Nanobody variants against tropinone reductase I

A glutamate stood out among the leucines of one helix at this site on tropinone reductase I, a plant enzyme from Pentapetalae. Beside it lay short strands, a loop lysine and part of a second helix. The binder was a nanobody (VHH).

Target sequence: MAEAKINLGDRWSLKGLTALVTGGSRGIGHAIVEELARSGAVVHTCSRSQRDLHERLLEWESKGLKVTGSVCDLISRDEREKLMETVSSAFDGKLNILVSLAPY

Starting nanobody: EVQLVESGGGLVQAGESLRLSCAASGSISSILNMGWYRQPPGKQREGVAAINLDDLKYYAESVKGRFAISKANAKNTVYLQMNSLRPEDTAVYYCKVLKGTRDYWGQGTQVTVSS

This is the structural model for those sequences.
Amino acid sequence: MAEAKINLGDRWSLKGLTALVTGGSRGIGHAIVEELARSGAVVHTCSRSQRDLHERLLEWESKGLKVTGSVCDLISRDEREKLMETVSSAFDGKLNILVSLAPY
Amino acid sequence: EVQLVESGGGLVQAGESLRLSCAASGSISSILNMGWYRQPPGKQREGVAAINLDDLKYYAESVKGRFAISKANAKNTVYLQMNSLRPEDTAVYYCKVLKGTRDYWGQGTQVTVSS
């Protein structure tokens, strides 16, 4: 389950850290992505819905947050493996934070 | 370390077009996002356009429909096609690359649009 970090400027900053949040396009996942990125992390997220993901990525870009994403159906083993390859490549093999939300 | 080389700026008249280029070299693996920012005279730097790993493109509202961002992956180069230029587009344009967790910035190229 996820543990949220709150508030820029606190002693505990996530600047320089990388995160993957599965299912970040809505609900609790959306809030977690936003809070991690506001704390300074670079966040990769995923969604089964390309439309929802693109809407969220546009929103986060307008807020100056460092978020990237890929379309992934987490039920599919092949798509989960591709997601992890994408994340490993994007973060040069250094994933610091994983928030794995249940599908749906 | 990423080095960014910007080109294509200049002086043009309103209504004309320019194309900016930004070539990235050096340690270029793990580039997450490439984009353009601008700083108008006497104002704070603002985002213009960006493109991610999957060619998802973002534009500031003030440039939508007039500017187009693209990239040539084989050359690690991002372009900004600027059409229907207006005097308010006058600014120093900066290329930015997000690699890993770090931002890299170019030195900027001046775009001046006269009426």

All structures and binding effects described here were predicted by computation, and none should be taken as an experimental result. Residues are numbered sequentially along each chain, without an antibody numbering scheme. Every mutation was in the nanobody, and target residues are labelled as such. Each variant was made from and compared with the current lead, which at first was the starting nanobody.

1. S30->G + D103->I was predicted to be tolerated, with no net gain. In CDR1, S30 had hydrogen-bonded to the backbone of target S89 and rested against target A90, whereas glycine made no lasting contact. In CDR3, isoleucine replaced the salt bridge to target K66 with simple packing. Elsewhere, binder N52 met target T68 and binder K96 formed a salt bridge with target E61, which may have offset the losses. Neither mutation was kept.

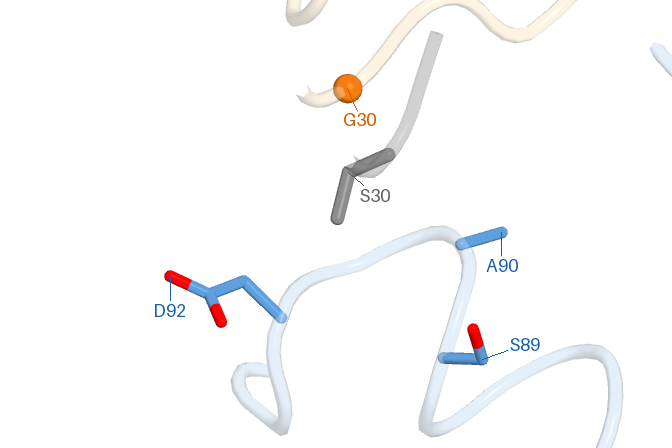
S30->G near target S89, A90 and D92, with the old side chain in gray, the new residue in orange and the target residues in blue. Here and below, any dashes link polar atoms that lie close in one sampled model; the text follows the consensus of the predictions, so the two can differ.

2. D103->T left predicted binding about the same and was not carried forward. The neutral threonine only grazed target K66, giving up the aspartate's salt bridge. Binder N52 again reached target T68, and binder K96 paired with target E61. Together with the first variant, this suggested that the charge at position 103 was dispensable in the starting nanobody.

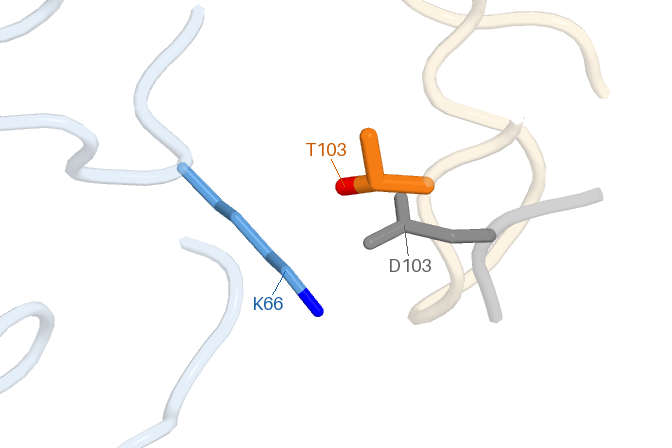
D103->T beside target K66.

3. G100->F was predicted to be neutral for binding. The CDR3 glycine had only brushed target V42 and A90, while the phenylalanine ring lay against target T18 and F91. Binder Y37, N52 and L53 gained packing with target E61, T68 and T86, respectively, but binder S30 lost its hydrogen bond to the target backbone. The added contact brought no clear benefit, so the current lead stayed.

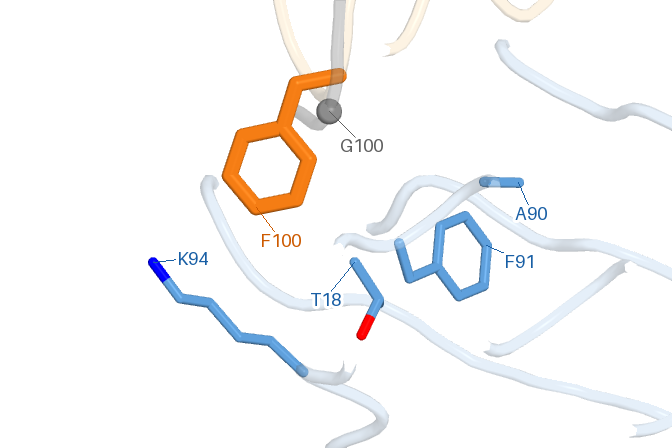
G100->F with target T18, A90, F91 and K94.

4. L53->Y was predicted to impair binding. The CDR2 leucine had made marginal contact with target A90, and the tyrosine variant could not be placed reliably on the target. A poorly accommodated hydroxyl was one possible cause, but there were no dependable contacts to test that idea. Leucine was retained.

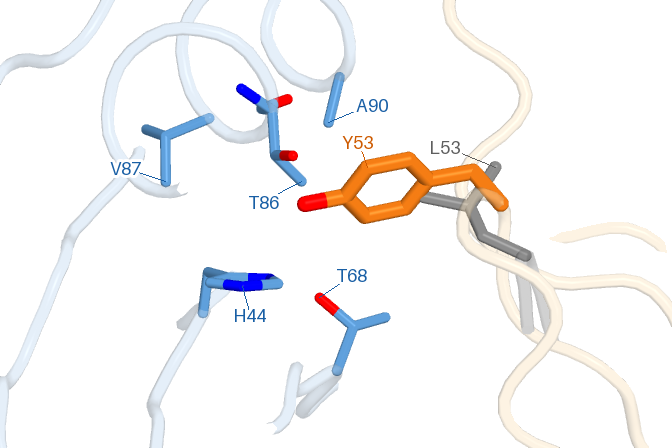
L53->Y among target H44, T68, T86, V87 and A90.

5. With S30->V + Y58->F, predicted binding was essentially unchanged. Valine sat against target S89 and A90 without the serine's hydrogen bond. In CDR2, phenylalanine covered target L57, L58 and E61 just as tyrosine had, suggesting that the ring mattered more than its hydroxyl on this largely nonpolar helix face. The pair was not adopted.

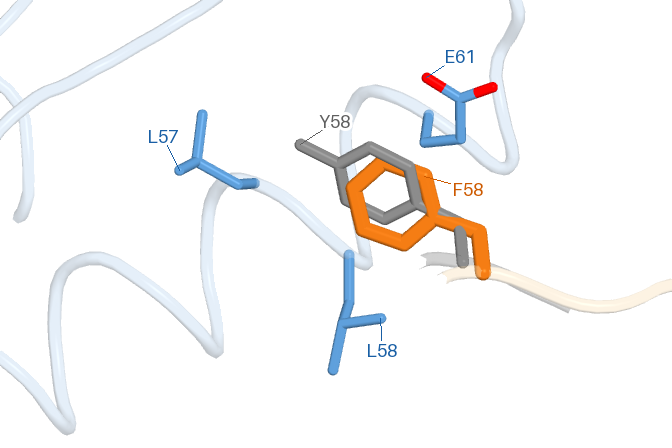
Y58->F against target L57, L58 and E61.

6. Y58->D was predicted to be damaging and was dropped. It exchanged the ring that had covered target L57, L58 and E61 for a short acidic side chain, and no convincing bound arrangement emerged. Aspartate probably offered the leucines too little nonpolar surface, and it may also have been repelled by the glutamate.

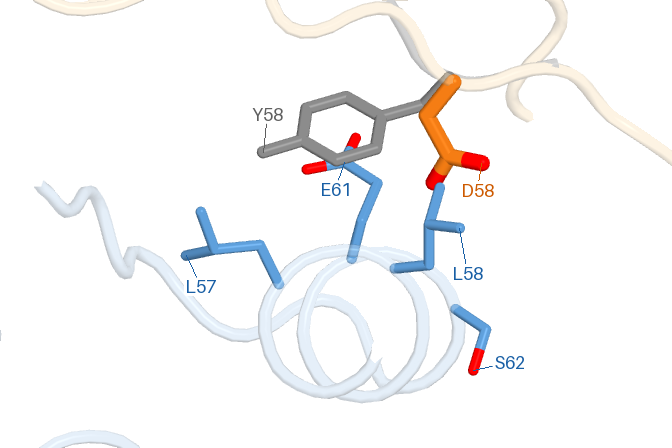
Y58->D laid onto the earlier design's pose, with target L57, L58, E61 and S62.

7. L98->F was predicted to impair binding. The CDR3 leucine had leaned against target K66, but with phenylalanine the nanobody's position became uncertain. The contacts did not explain why this exchange of hydrophobic side chains fared poorly, and the current lead was unchanged.

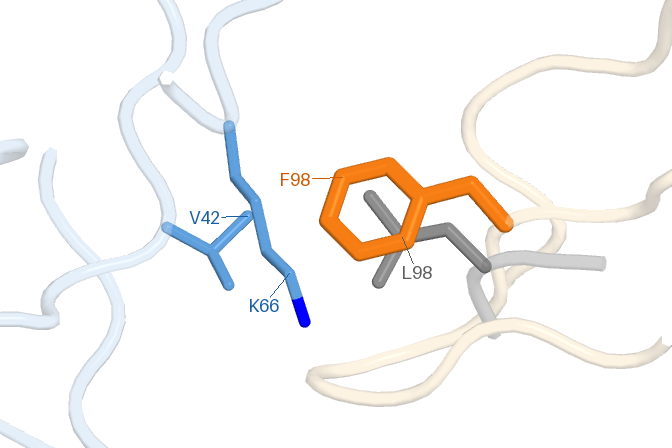
L98->F near target V42 and K66.

8. The combination N33->Q + Y58->R was predicted to be damaging. Binder N33 in CDR1 had only skimmed target E61, while binder Y58 had lain along the same helix. Arginine could in principle pair with that glutamate, yet the variant had no well-defined binding mode and was discarded. Loss of the ring was a plausible cause, although the two mutations were not separated.

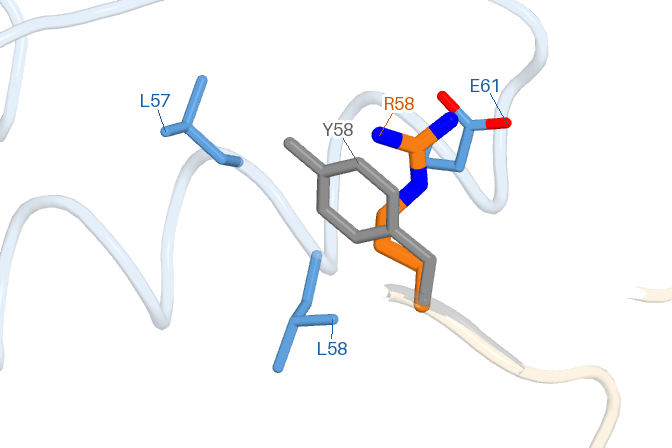
Y58->R laid onto the earlier design's pose, with target L57, L58 and E61.

9. N52->Q + R102->E was predicted to improve binding. In CDR2, asparagine had made only glancing contact with target L57, whereas the longer glutamine lay against target T68 and hydrogen-bonded to the backbone of target G69. CDR3 position 102 went from no stable contact to a slight one with target K66, where a negative charge may have been more suitable. Binder Y37 also gained packing with target E61, binder Y58 a hydrogen bond to it, and binder L53 contact with target T86. Neither mutation could be credited alone, and both entered the current lead.

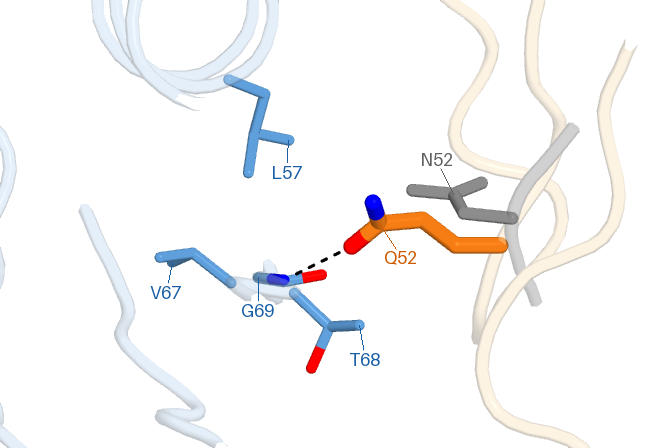
N52->Q with target L57, V67, T68 and G69.

10. Y59->D was predicted to be tolerated but offered no advantage. Both tyrosine and aspartate made only faint contact with target L58. This CDR2 position probably lay too far toward the rim for even a large chemical change to matter, and the mutation was not kept.

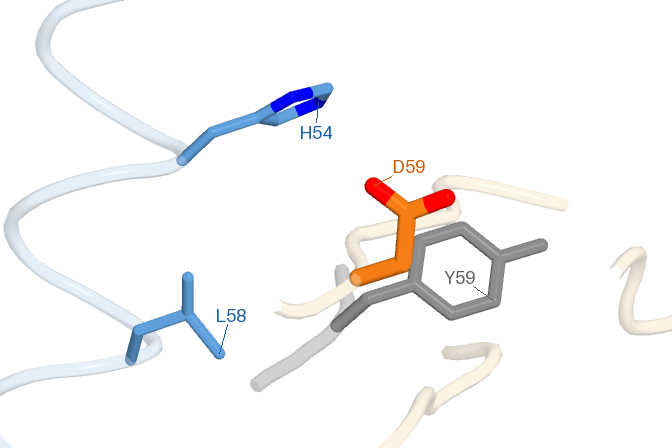
Y59->D near target H54 and L58.

11. L98->W was predicted to improve binding greatly. Leucine had engaged only target K66, while tryptophan extended across target K66, V67 and T68. CDR2 contacts shifted as well: binder D54 met target T86, and binder K57 gained a backbone hydrogen bond with target H54. On the other side of the balance, binder L53 lost its packing with target T86, binder L56 lost its packing with target L53 and L57, and binder K96 came near the like charge of target K66. The broad indole appeared to suit the strand. Aromatic character alone seemed insufficient, since phenylalanine had fared poorly here, albeit in the starting nanobody. This variant became the current lead.

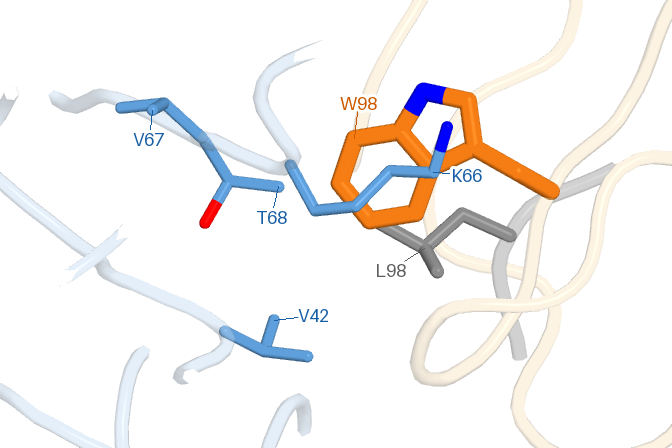
L98->W alongside target V42, K66, V67 and T68.

12. L32->I was predicted to be severely damaging. Both isomers rested against target A90 from CDR1, and binder Y58 even gained packing with target E61, so the contacts did not account for the result. Isoleucine branches closer to the backbone and may have disturbed the loop's shape. Leucine stayed.

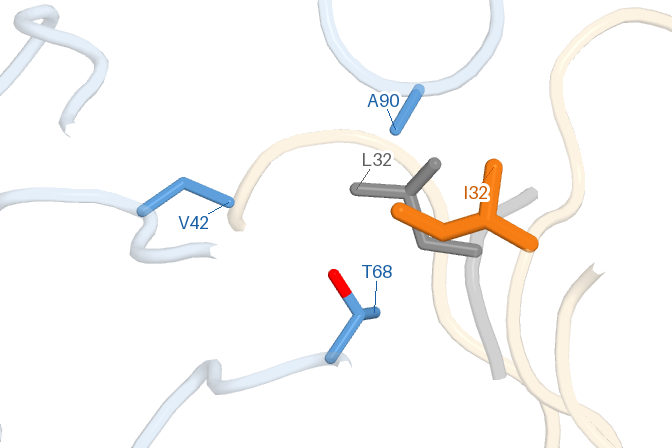
L32->I with target V42, T68 and A90.

13. G100->R made little difference to predicted binding. Where glycine had lightly touched target V42 and K66, arginine stretched over target G16, T18 and V42. Binder K99 and E102 gained backbone hydrogen bonds with target K66, binder T101 met target K15, and binder K96 was no longer close to target K66. As with phenylalanine at this position, extra contacts did not yield a better design, and glycine was retained.

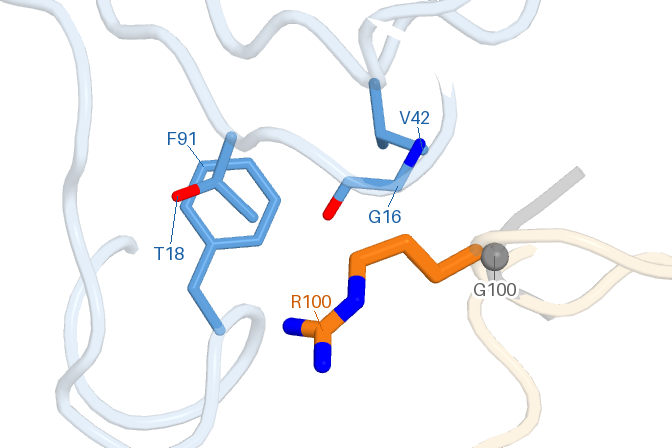
G100->R near target G16, T18, V42 and F91.

14. Together, D54->Y + L56->I were predicted to impair binding. The CDR2 aspartate had formed a salt bridge with target K82 and a hydrogen bond with target T86, and tyrosine preserved only the packing against that threonine. Position 56 remained loosely associated with target H54, L57 and G69. Target T68 gained contact with binder L32 but lost it with binder W98. The missing polar interactions were a plausible cause, though neither mutation was tested alone. Both were dropped.

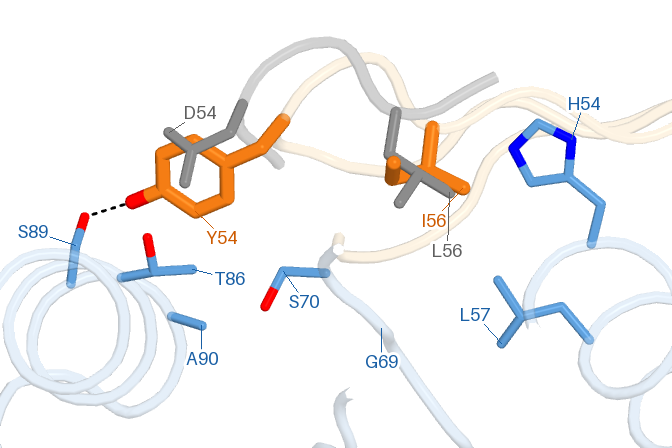
D54->Y + L56->I with target residues including H54, L57, G69 and T86.

15. L53->F was predicted to be advantageous. In the current lead, leucine had rested against target A90 alone, whereas phenylalanine bridged target T68 on the strand and target T86 and A90 on the helix. This wider coverage apparently outweighed the loss of hydrogen bonds from binder Q52, D54 and K57 to target V67, T86 and H54, respectively. The contrast with tyrosine suggested a preference for a ring without a hydroxyl, although tyrosine had been tried in a different background. The mutation joined the current lead.

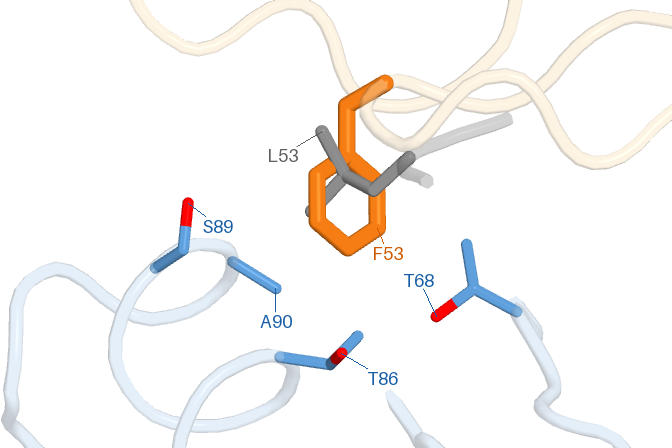
L53->F among target T68, T86, S89 and A90.

16. W98->L + G100->L was predicted to impair binding sharply. Tryptophan had by now covered target V42, K66, V67 and T68 and hydrogen-bonded to target E61, and leucine kept only the contact with the lysine. Binder F53 also lost target T68, and binder K96 lost its salt bridge with target E61. New contacts from binder L100 to target F91 and from binder Y58 to target E61 did not compensate, nor did separation of the like-charged lysines. Given variant 11, removal of the indole was the likelier cause. The pair was rejected.

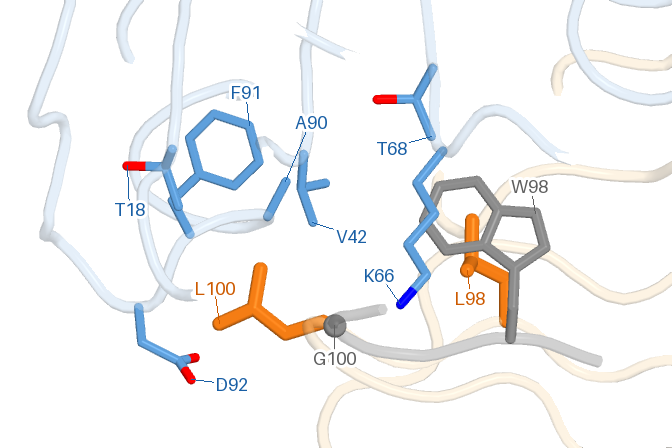
W98->L + G100->L with target residues including V42, K66, T68 and F91.

17. F53->W + Y58->N was predicted to be highly damaging and was not kept. Tryptophan preserved the contacts with target T68, T86 and A90 and added a hydrogen bond to target S89. Asparagine still met target H54 but no longer covered target L57 and L58. Uncovering those leucines fitted the earlier results at position 58, though a cost from the larger ring at 53 could not be excluded.

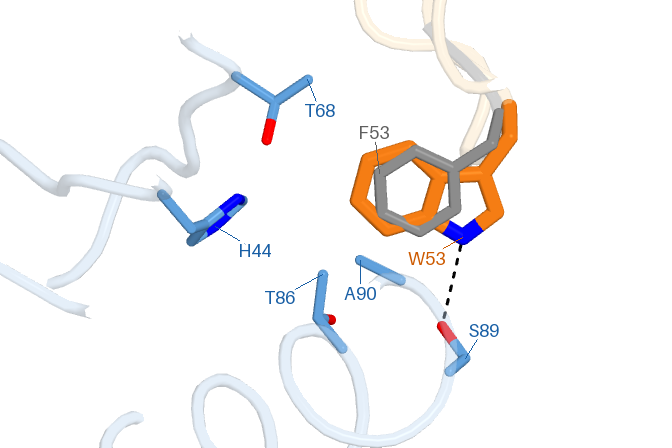
F53->W with target H44, T68, T86, S89 and A90.

18. Q52->Y was predicted to impair binding severely. Glutamine had lain against target T68 and bonded to the backbone of target G69, while the tyrosine variant gave no trustworthy placement. A rigid, bulky ring probably could not reproduce the flexible amide's fit along the strand, and glutamine was retained.

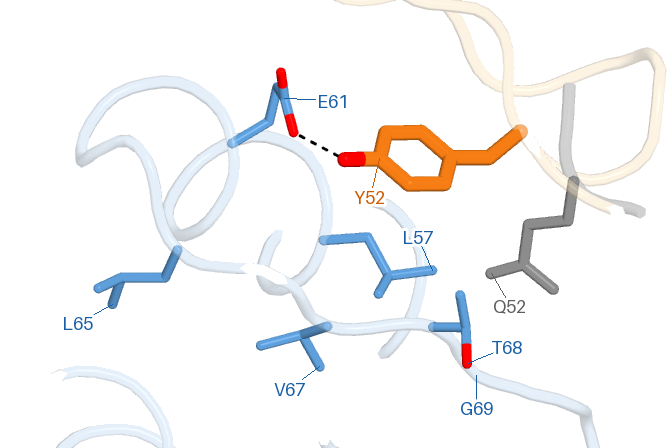
Q52->Y near target L57, E61, L65, V67, T68 and G69.

The best design overall was variant 15, which carried N52->Q + L53->F + L98->W + R102->E. It was predicted to bind far better than the starting nanobody, and its interface was modelled with confidence.

Final nanobody: EVQLVESGGGLVQAGESLRLSCAASGSISSILNMGWYRQPPGKQREGVAAIQFDDLKYYAESVKGRFAISKANAKNTVYLQMNSLRPEDTAVYYCKVWKGTEDYWGQGTQVTVSS

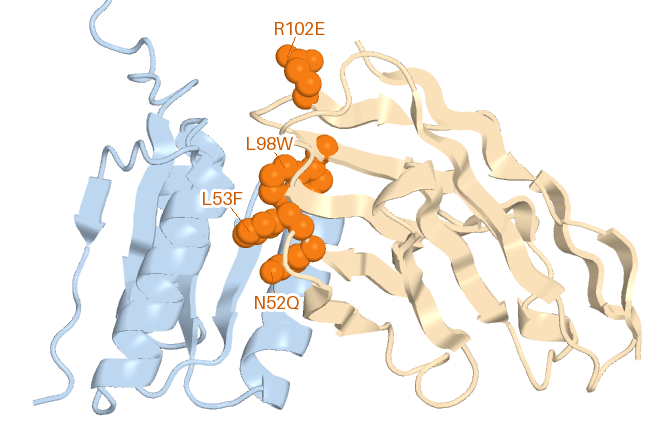
The whole final complex, with the target in pale blue, the binder in pale orange and the side chains that differ from the start as orange spheres.

The predictions favored a binder that covered the strand around target T68 and the helices on either side. That meant tryptophan at binder position 98, lying over target V42 and K66 through T68, and glutamine at 52, reaching the backbone of target G69. Phenylalanine suited position 53, between target T68, T86 and A90, and an aromatic ring suited position 58, over target L57 and L58. Binder L32 against target A90 and binder D54 beside target T86 were best left in place. Target E61 was met by hydrogen bonds from binder W98 and framework Y37 and by a salt bridge from binder K96, while binder D103 paired with target K66.

The predictions argued against isoleucine at 32, tyrosine at 52 and charged or small polar residues at 58, although the arginine and asparagine results there came from paired mutations. Tyrosine at 53 and phenylalanine at 98 were also disfavored, at least in the starting nanobody. Changes at 59 and 103 were tolerated, and larger side chains at 100 added contacts without improving predicted binding.